Design review of a minibinder against leptin

The target was leptin from the fish group Percomorphaceae, modelled with this sequence: MDYTLALLFSLMHILHVTTAAPLPPEVVKMKTKVKGMSELLVRRLNEDLQIPSGPTFSPQANDMDGLSSIITVLNGYNSLISDSLTGVSQVKSDMSSLTGYLDQWRSGHCPEQQAKVLVPAPLEELQRRKHFTHTVSFEALMRTKKFLKELLKNLDHLKTC

The starting binder was an 88-residue minibinder: SLEEEAKELEKELKEFLKEVKEVAEENKDDELKEDLKEFVEFQLERAKKMREAGVSAKDFIKIFKKIKKAAKKDLKERGISIKFLENN

In silico complex, binder last:
């Protein structure tokens, strides 16, 4: 009888050791909010701006390697989307809300960072293009849509810092 | 058909880019010349990626119409007249 109880206790212990720990509730809430904000943005890009799902620069894995990288990429594309384009104000506002939320989370839950995140080369190349505001804005909108869809696809693996 | 429309639009894109390149080569403003050449290279790379990705005729048409609209506004703001943009 003691042998049976010892075996059951050992099995329960093995199961706890071998199973992944649940995420903290605050991390679940953060990922849920990022999911909702990203899904709203993709819907607005599709329905309000009719941004096509076409080939454009695909985000690399390191572009989503931490919140600072995600913030850098989305803020970079947001700055390239000209306010002079018709109908972009809500998308730009929603992008700022998403990056602002991520920045607030980072400030409250992550160690202070002093090292700069490097701007990815494809974003840097787009930022250097002069005088073609509408062409660059359209590309930035396409890349934003693709980036958000990839972020949503990999949400379970999103780093909290 | 959509396939025939997409092929005609790709031909139009190539003709457009050739005309922009010719305007760039004739321009005395070195900064504008370089900007126009960069514009052409950017659009050629996008067309290459669309071809390599196997973009559907429907999606190609959508992207091309957006490219045409954006390019028309950008070139008009720079005071550049291109025959391609006059024909819609």
């Amino acid at each position: 009888m003691d042998y049976t109880l010892a075996l059951l206790f050992s099995l329960m212990h093995i199961l706890h050791v071998t199973t992944a720990a649940p995420l903290p509730p605050e991390v679940v809430k953060m990922k849920t909010k990022v999911k909702g904000m990203s899904e709203l943005l993709v819907r607005r890009l599709n329905e309000d701006l009719q941004i096509p799902s076409g080939p454009t620069f695909s985000p690399q894995a390191n572009d989503m390697d931490g919140l600072s990288s995600i913030i850098t990429v989305l803020n970079g594309y947001n700055s390239l989307i000209s306010d002079s384009l018709t109908g972009v104000s809500q998308v730009k506002s929603d992008m700022s809300s998403l990056t602002g939320y991520l920045d607030q989370w980072r400030s409250g839950h992550c160690p202070e960072q002093q090292a700069k995140v490097l701007v990815p080369a494809p974003l840097e190349e787009l930022q250097r293009r002069k005088h073609f505001t509408h062409t660059v804005s359209f590309e930035a909108l396409m890349r934003t849509k693709k980036f958000l869809k990839e972020l949503l696809k990999n949400l379970d693996h999103l780093k909290t810092c | 058909s959509l396939e025939e429309e997409a092929k005609e639009l790709e031909k139009e894109l190539k003709e457009f880019l050739k005309e922009v390149k010719e305007v760039a080569e004739e321009n005395k403003d070195d900064e504008l010349k370089e900007d126009l050449k960069e514009f052409v290279e950017f659009q050629l790379e996008r067309a290459k990626k669309m071809r390599e990705a196997g973009v559907s005729a429907k999606d190609f048409i959508k992207i091309f119409k957006k490219i045409k609209k954006a390019a028309k506004k950008d070139l008009k703001e720079r005071g550049i007249s291109i025959k391609f943009l006059e024909n819609n």

The site on leptin comprised a loop from Gln50 to Phe57 and a largely helical stretch from Glu125 to Arg143, interrupted by a short loop at His131 and Phe132. The binder's second helix ran from target Phe132 past Glu139 to Pro55, while its third ran from target Pro52 past Phe138 to His134. All structures and binding changes here were computed by a predictive model, not measured. Each candidate was compared with the parent sequence, the best design up to that point.

The first candidate combined Leu32Ile, Ile63Met and Lys66Gln, and its predicted affinity was lower. Binder position 32 had no stable contact either way. In the third helix, Met63 kept target Pro52 and Met142 but lost Gly54, while Gln66 stayed against target Phe138 and hydrogen-bonded to the backbone of Gln50 instead of Leu49. The loss could not be assigned to any one mutation.

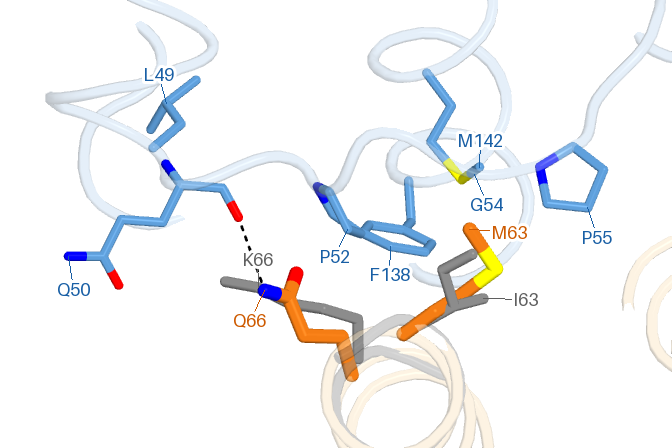
Ile63Met and Lys66Gln near target Gln50, Pro52, Phe138 and Met142, with old side chains gray, new ones orange and target residues blue. Throughout, dashed lines are the polar contacts of just the one model drawn; the text goes by what most predictions agree on, which may be fewer bonds.

Glu77Pro, in the third helix, gave a predicted loss. The glutamate had hydrogen-bonded to target His134, whereas proline found no lasting partner. Proline also lacks the backbone hydrogen that a helix uses, so local distortion may have added to the cost.

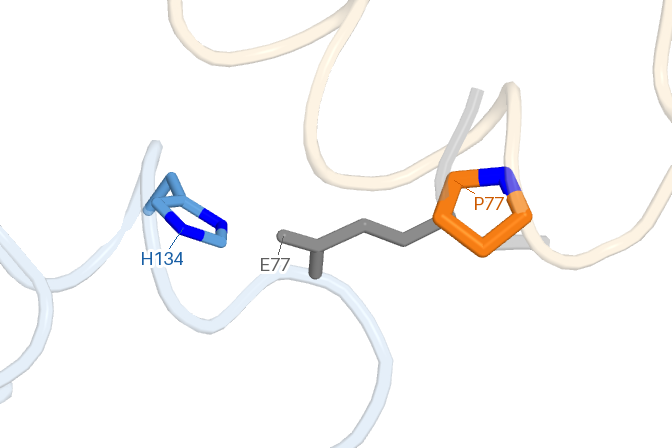
Glu77Pro beside target His134.

With Leu36Lys in the second helix, predicted affinity was much lower. Leucine had rested against target Phe132, which lysine only grazed. A charged side chain was probably a poor replacement for hydrophobic cover over that ring.

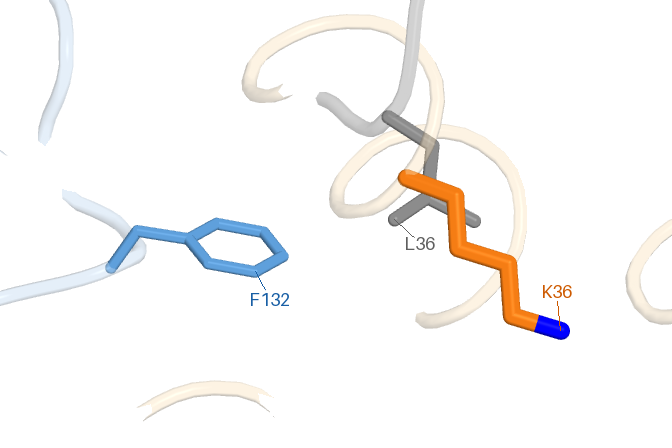
Leu36Lys beside target Phe132.

Leu32Ile alone left predicted affinity essentially unchanged, and it was not kept. Neither side chain at this second-helix position engaged leptin consistently. This suggested that the first candidate's loss came from its other mutations.

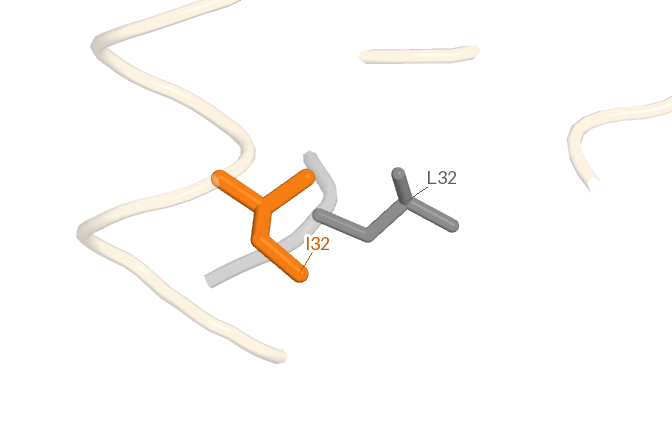
Leu32Ile, with no target residue near enough to draw.

Phe39Asn, Asp59Ser and Lys66Tyr together lowered predicted affinity. Binder Phe39 had lain against target Phe132 and Thr135, which the smaller, polar asparagine hardly reached. Ser59 gave up a marginal contact with target Ser53, and Tyr66 met target Pro52 and Phe138 while hydrogen-bonding to the Gln50 backbone. Lost aromatic packing at binder position 39 was a plausible cause, though it was not tested separately.

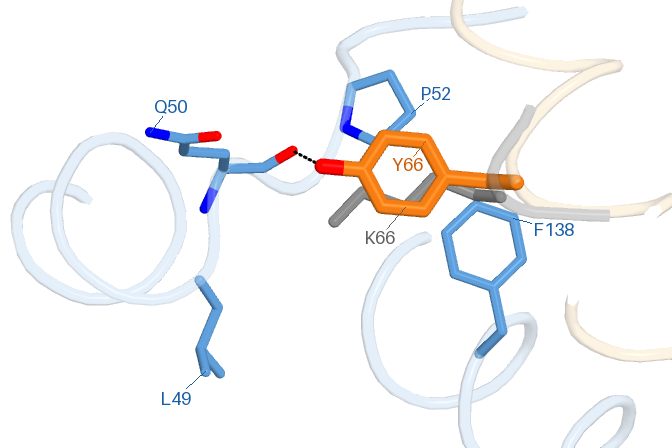
Lys66Tyr among target Leu49, Gln50, Pro52 and Phe138.

Glu34Tyr, Lys62Asn and Ile63Met together raised predicted affinity, and this candidate became the parent sequence. Binder position 34 had no persistent contact before or after, position 62 remained at the fringe, and Met63 touched the same target residues as isoleucine had: Pro52, Gly54 and Met142. The clearer changes lay elsewhere. Binder Arg46 gained a hydrogen bond to the backbone of target Pro55, binder Leu32 reached target His131, and binder Phe42 exchanged target Leu126, Arg129 and Thr135 for Phe57. The second helix may have settled differently, but no single mutation could be credited. Since Met63 had now appeared in both a gain and a loss, Lys66Gln became the likelier suspect in the first candidate.

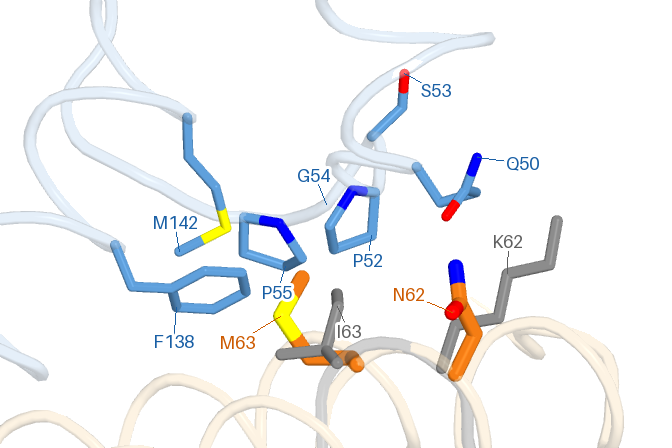
Ile63Met and Lys62Asn near target Gln50, Pro52, Gly54 and Met142.

The next candidate carried Asp35Glu, Lys66Thr and Ala70Glu, and showed a large predicted loss. In the parent sequence, Asp35 lay against target Arg129, His131 and Phe132, Lys66 against target Gln50, Pro52 and Phe138, and Ala70 against target His134 and Thr135. The candidate could not be placed reliably on leptin, so its contacts were unknown. Crowding by glutamate in an alanine-sized space was one possible cause among several.

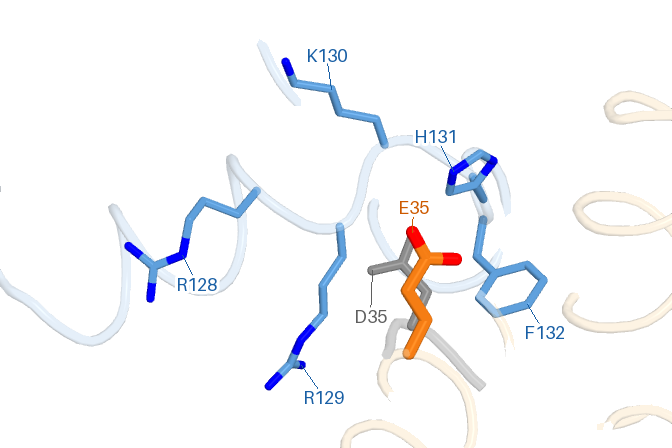
Asp35Glu laid onto the parent sequence's pose, near target Arg129, His131 and Phe132.

Arg46Val, in the second helix, sharply reduced predicted affinity. Arginine had formed a salt bridge with target Glu139 while contacting Pro55 and hydrogen-bonding to its backbone, thereby linking both parts of the site. Valine merely brushed Glu139. It has neither the reach nor the charged, hydrogen-donating tip for that role, which probably explained the result.

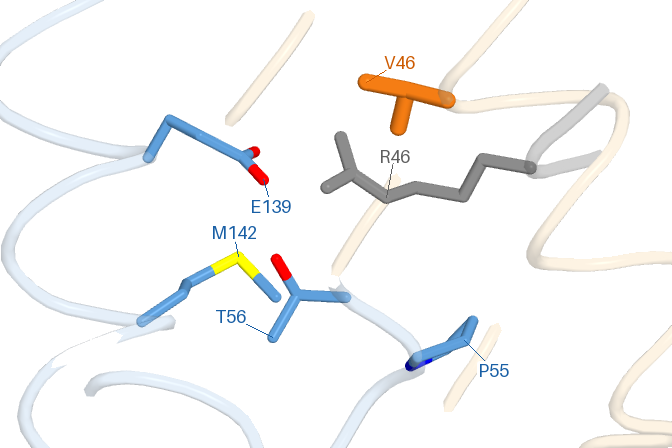
Arg46Val with target Pro55, Thr56, Glu139 and Met142.

For Phe42Tyr, one turn away, predicted affinity was about level, and the parent sequence stood. Tyrosine kept the contact with target Glu139 and added hydrogen bonds to Glu139 and Arg143, but no longer leaned on Phe57. The new bonds may only have repaid the lost packing and the cost of removing water from the hydroxyl.

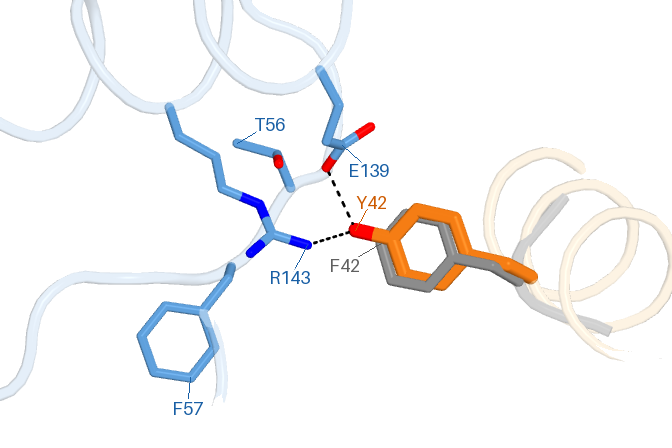
Phe42Tyr with target Thr56, Phe57, Glu139 and Arg143.

Ile67Met, in the third helix, brought a predicted loss. Isoleucine had sat against target Phe138, while methionine made only glancing contact. The bond from binder Arg46 to the target Pro55 backbone also disappeared, and binder Phe42 returned to its starting partners. The compact, branched side chain may have supported the interface better than a flexible one.

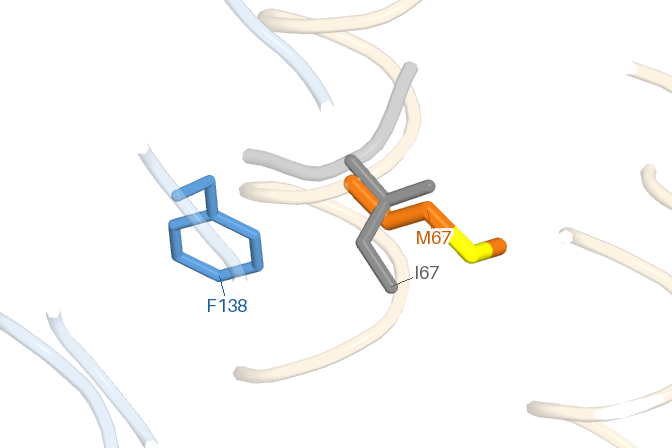
Ile67Met beside target Phe138.

Leu32Met, Glu38Asn and Met63Leu made no appreciable difference to predicted affinity and were not carried forward. Binder Met32 preserved the contact with target His131. Asn38 still touched target Arg129 but traded the salt bridge for a hydrogen bond to Glu125. Leu63 kept target Pro52 and Met142 and exchanged Gly54 for Phe138. These positions seemed tolerant, although opposing effects could have cancelled.

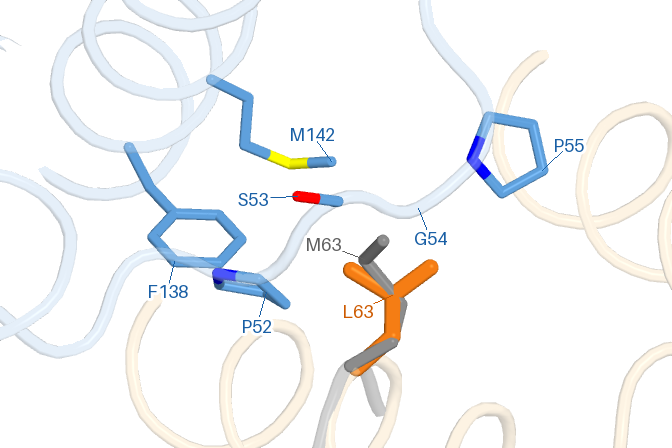
Met63Leu near target Pro52, Gly54, Phe138 and Met142.

When Met63Tyr, Asp74Tyr and Arg78His were combined, predicted affinity was far lower, and no trustworthy bound arrangement emerged. Binder Asp74 had hydrogen-bonded to the backbone of target Thr133, His134 and Thr135 and to the Thr135 side chain. A small carboxylate suits the exposed amides at the start of a helix, and tyrosine would be unlikely to replace it. However, the candidate also added bulk near target Pro52 and removed the arginine that bonded to target His131, so the cause remained open.

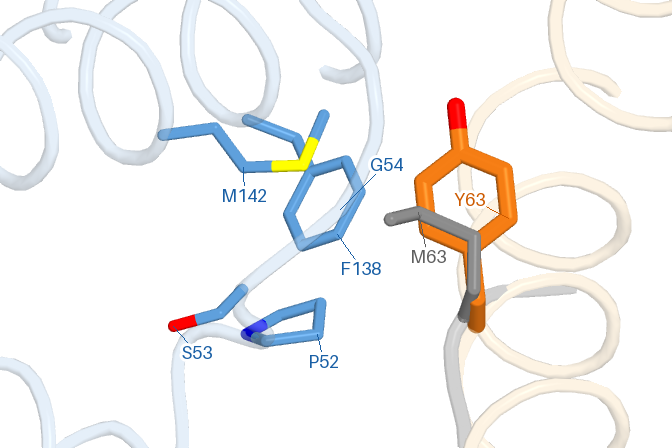
Met63Tyr laid onto the parent sequence's pose, near target Pro52, Phe138 and Met142.

Asp35Asn, in the second helix, produced a large predicted loss. Asparagine stayed against target His131 and Phe132 but lost Arg129, and binder Arg46 lost its bond to the target Pro55 backbone. Because the two side chains are nearly the same size, the negative charge near target Arg129 probably mattered. Glutamate had preserved that charge in an earlier losing candidate, but alongside other mutations, so whether charge alone sufficed was unresolved.

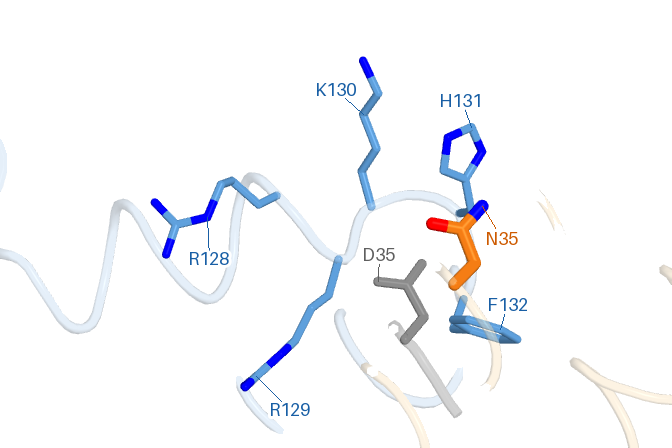
Asp35Asn near target Arg129, His131 and Phe132.

With Leu36Phe, predicted affinity was higher, and the mutation joined the parent sequence. Like leucine, phenylalanine lay against target Phe132. Binder Glu31 now reached that ring too and binder Arg46 met target Met142, while some packing against target His131 and Gln50 was lost. Taken with the lysine result, this suggested that Phe132 favored a hydrophobic neighbor, with a broad aromatic surface serving better than an aliphatic one.

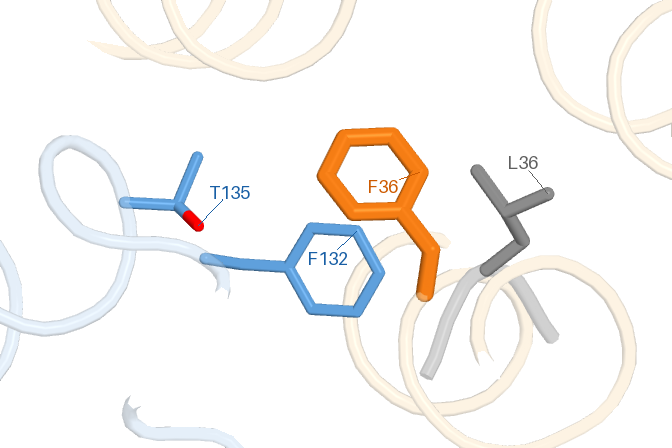
Leu36Phe with target Phe132 and Thr135.

Arg78Tyr, in the third helix, lowered predicted affinity. In the new parent sequence, arginine rested on target Phe132; tyrosine instead contacted His131 and hydrogen-bonded to the Lys130 backbone. Binder Glu31 also left Phe132 for a salt bridge with target Lys130, and binder Arg46 lost packing against target Pro55 and Met142. The added polar contacts apparently did not compensate.

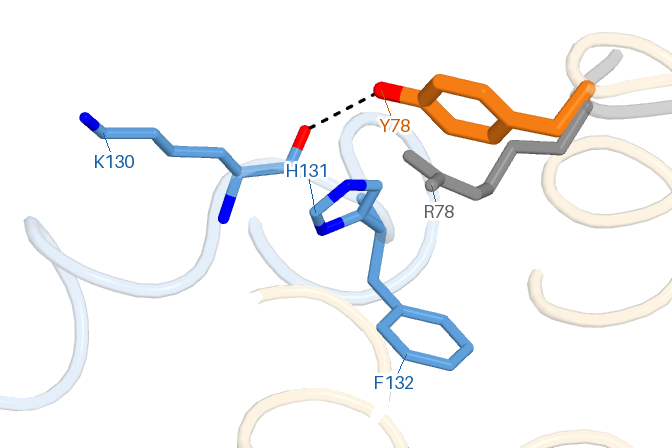
Arg78Tyr with target Lys130, His131 and Phe132.

The best design overall carried Glu34Tyr, Leu36Phe, Lys62Asn and Ile63Met. Its interface was modelled with confidence, and its predicted affinity was much higher than that of the starting binder.

Its sequence was: SLEEEAKELEKELKEFLKEVKEVAEENKDDELKYDFKEFVEFQLERAKKMREAGVSAKDFINMFKKIKKAAKKDLKERGISIKFLENN

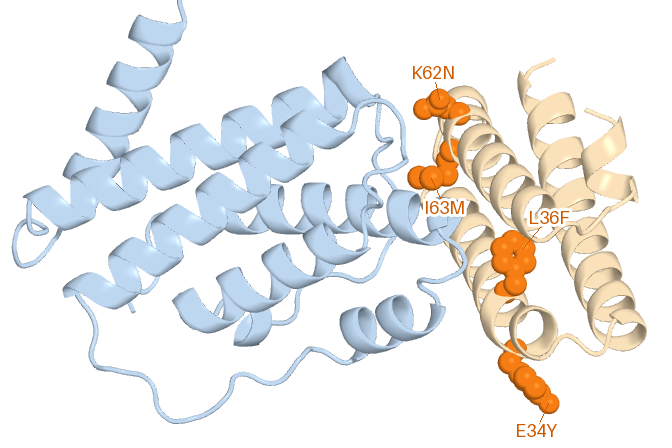
The whole final complex, with leptin pale blue, the binder pale orange and side chains that differ from the start as orange spheres.

The predictions favored a binder that covered target Phe132 and reached across to the loop around Pro52 and Pro55. Single mutations gave the clearest preferences: an aromatic residue at binder position 36 against target Phe132, aspartate at 35 near Arg129, arginine at 46 between Glu139 and Pro55, and isoleucine at 67 against Phe138. Binder Glu77 and Arg78 were also preferred to the replacements tried. Contacts and combined mutations gave less direct support for keeping binder Asp74 at the start of the target helix, Phe39 near target Thr135, Lys66 across target Phe138 and a small residue at 70.

Binder position 63 appeared to accept medium-sized hydrophobic side chains, 42 accepted phenylalanine or tyrosine, and 32 tolerated conservative changes. The predictions argued most strongly against lysine at 36, neutralizing Asp35 or replacing Arg46 with a short hydrophobic residue. They also disfavored proline at 77, and showed no benefit from new hydrogen bonds at 42 or 78 that came at the expense of packing against the target's aromatic rings.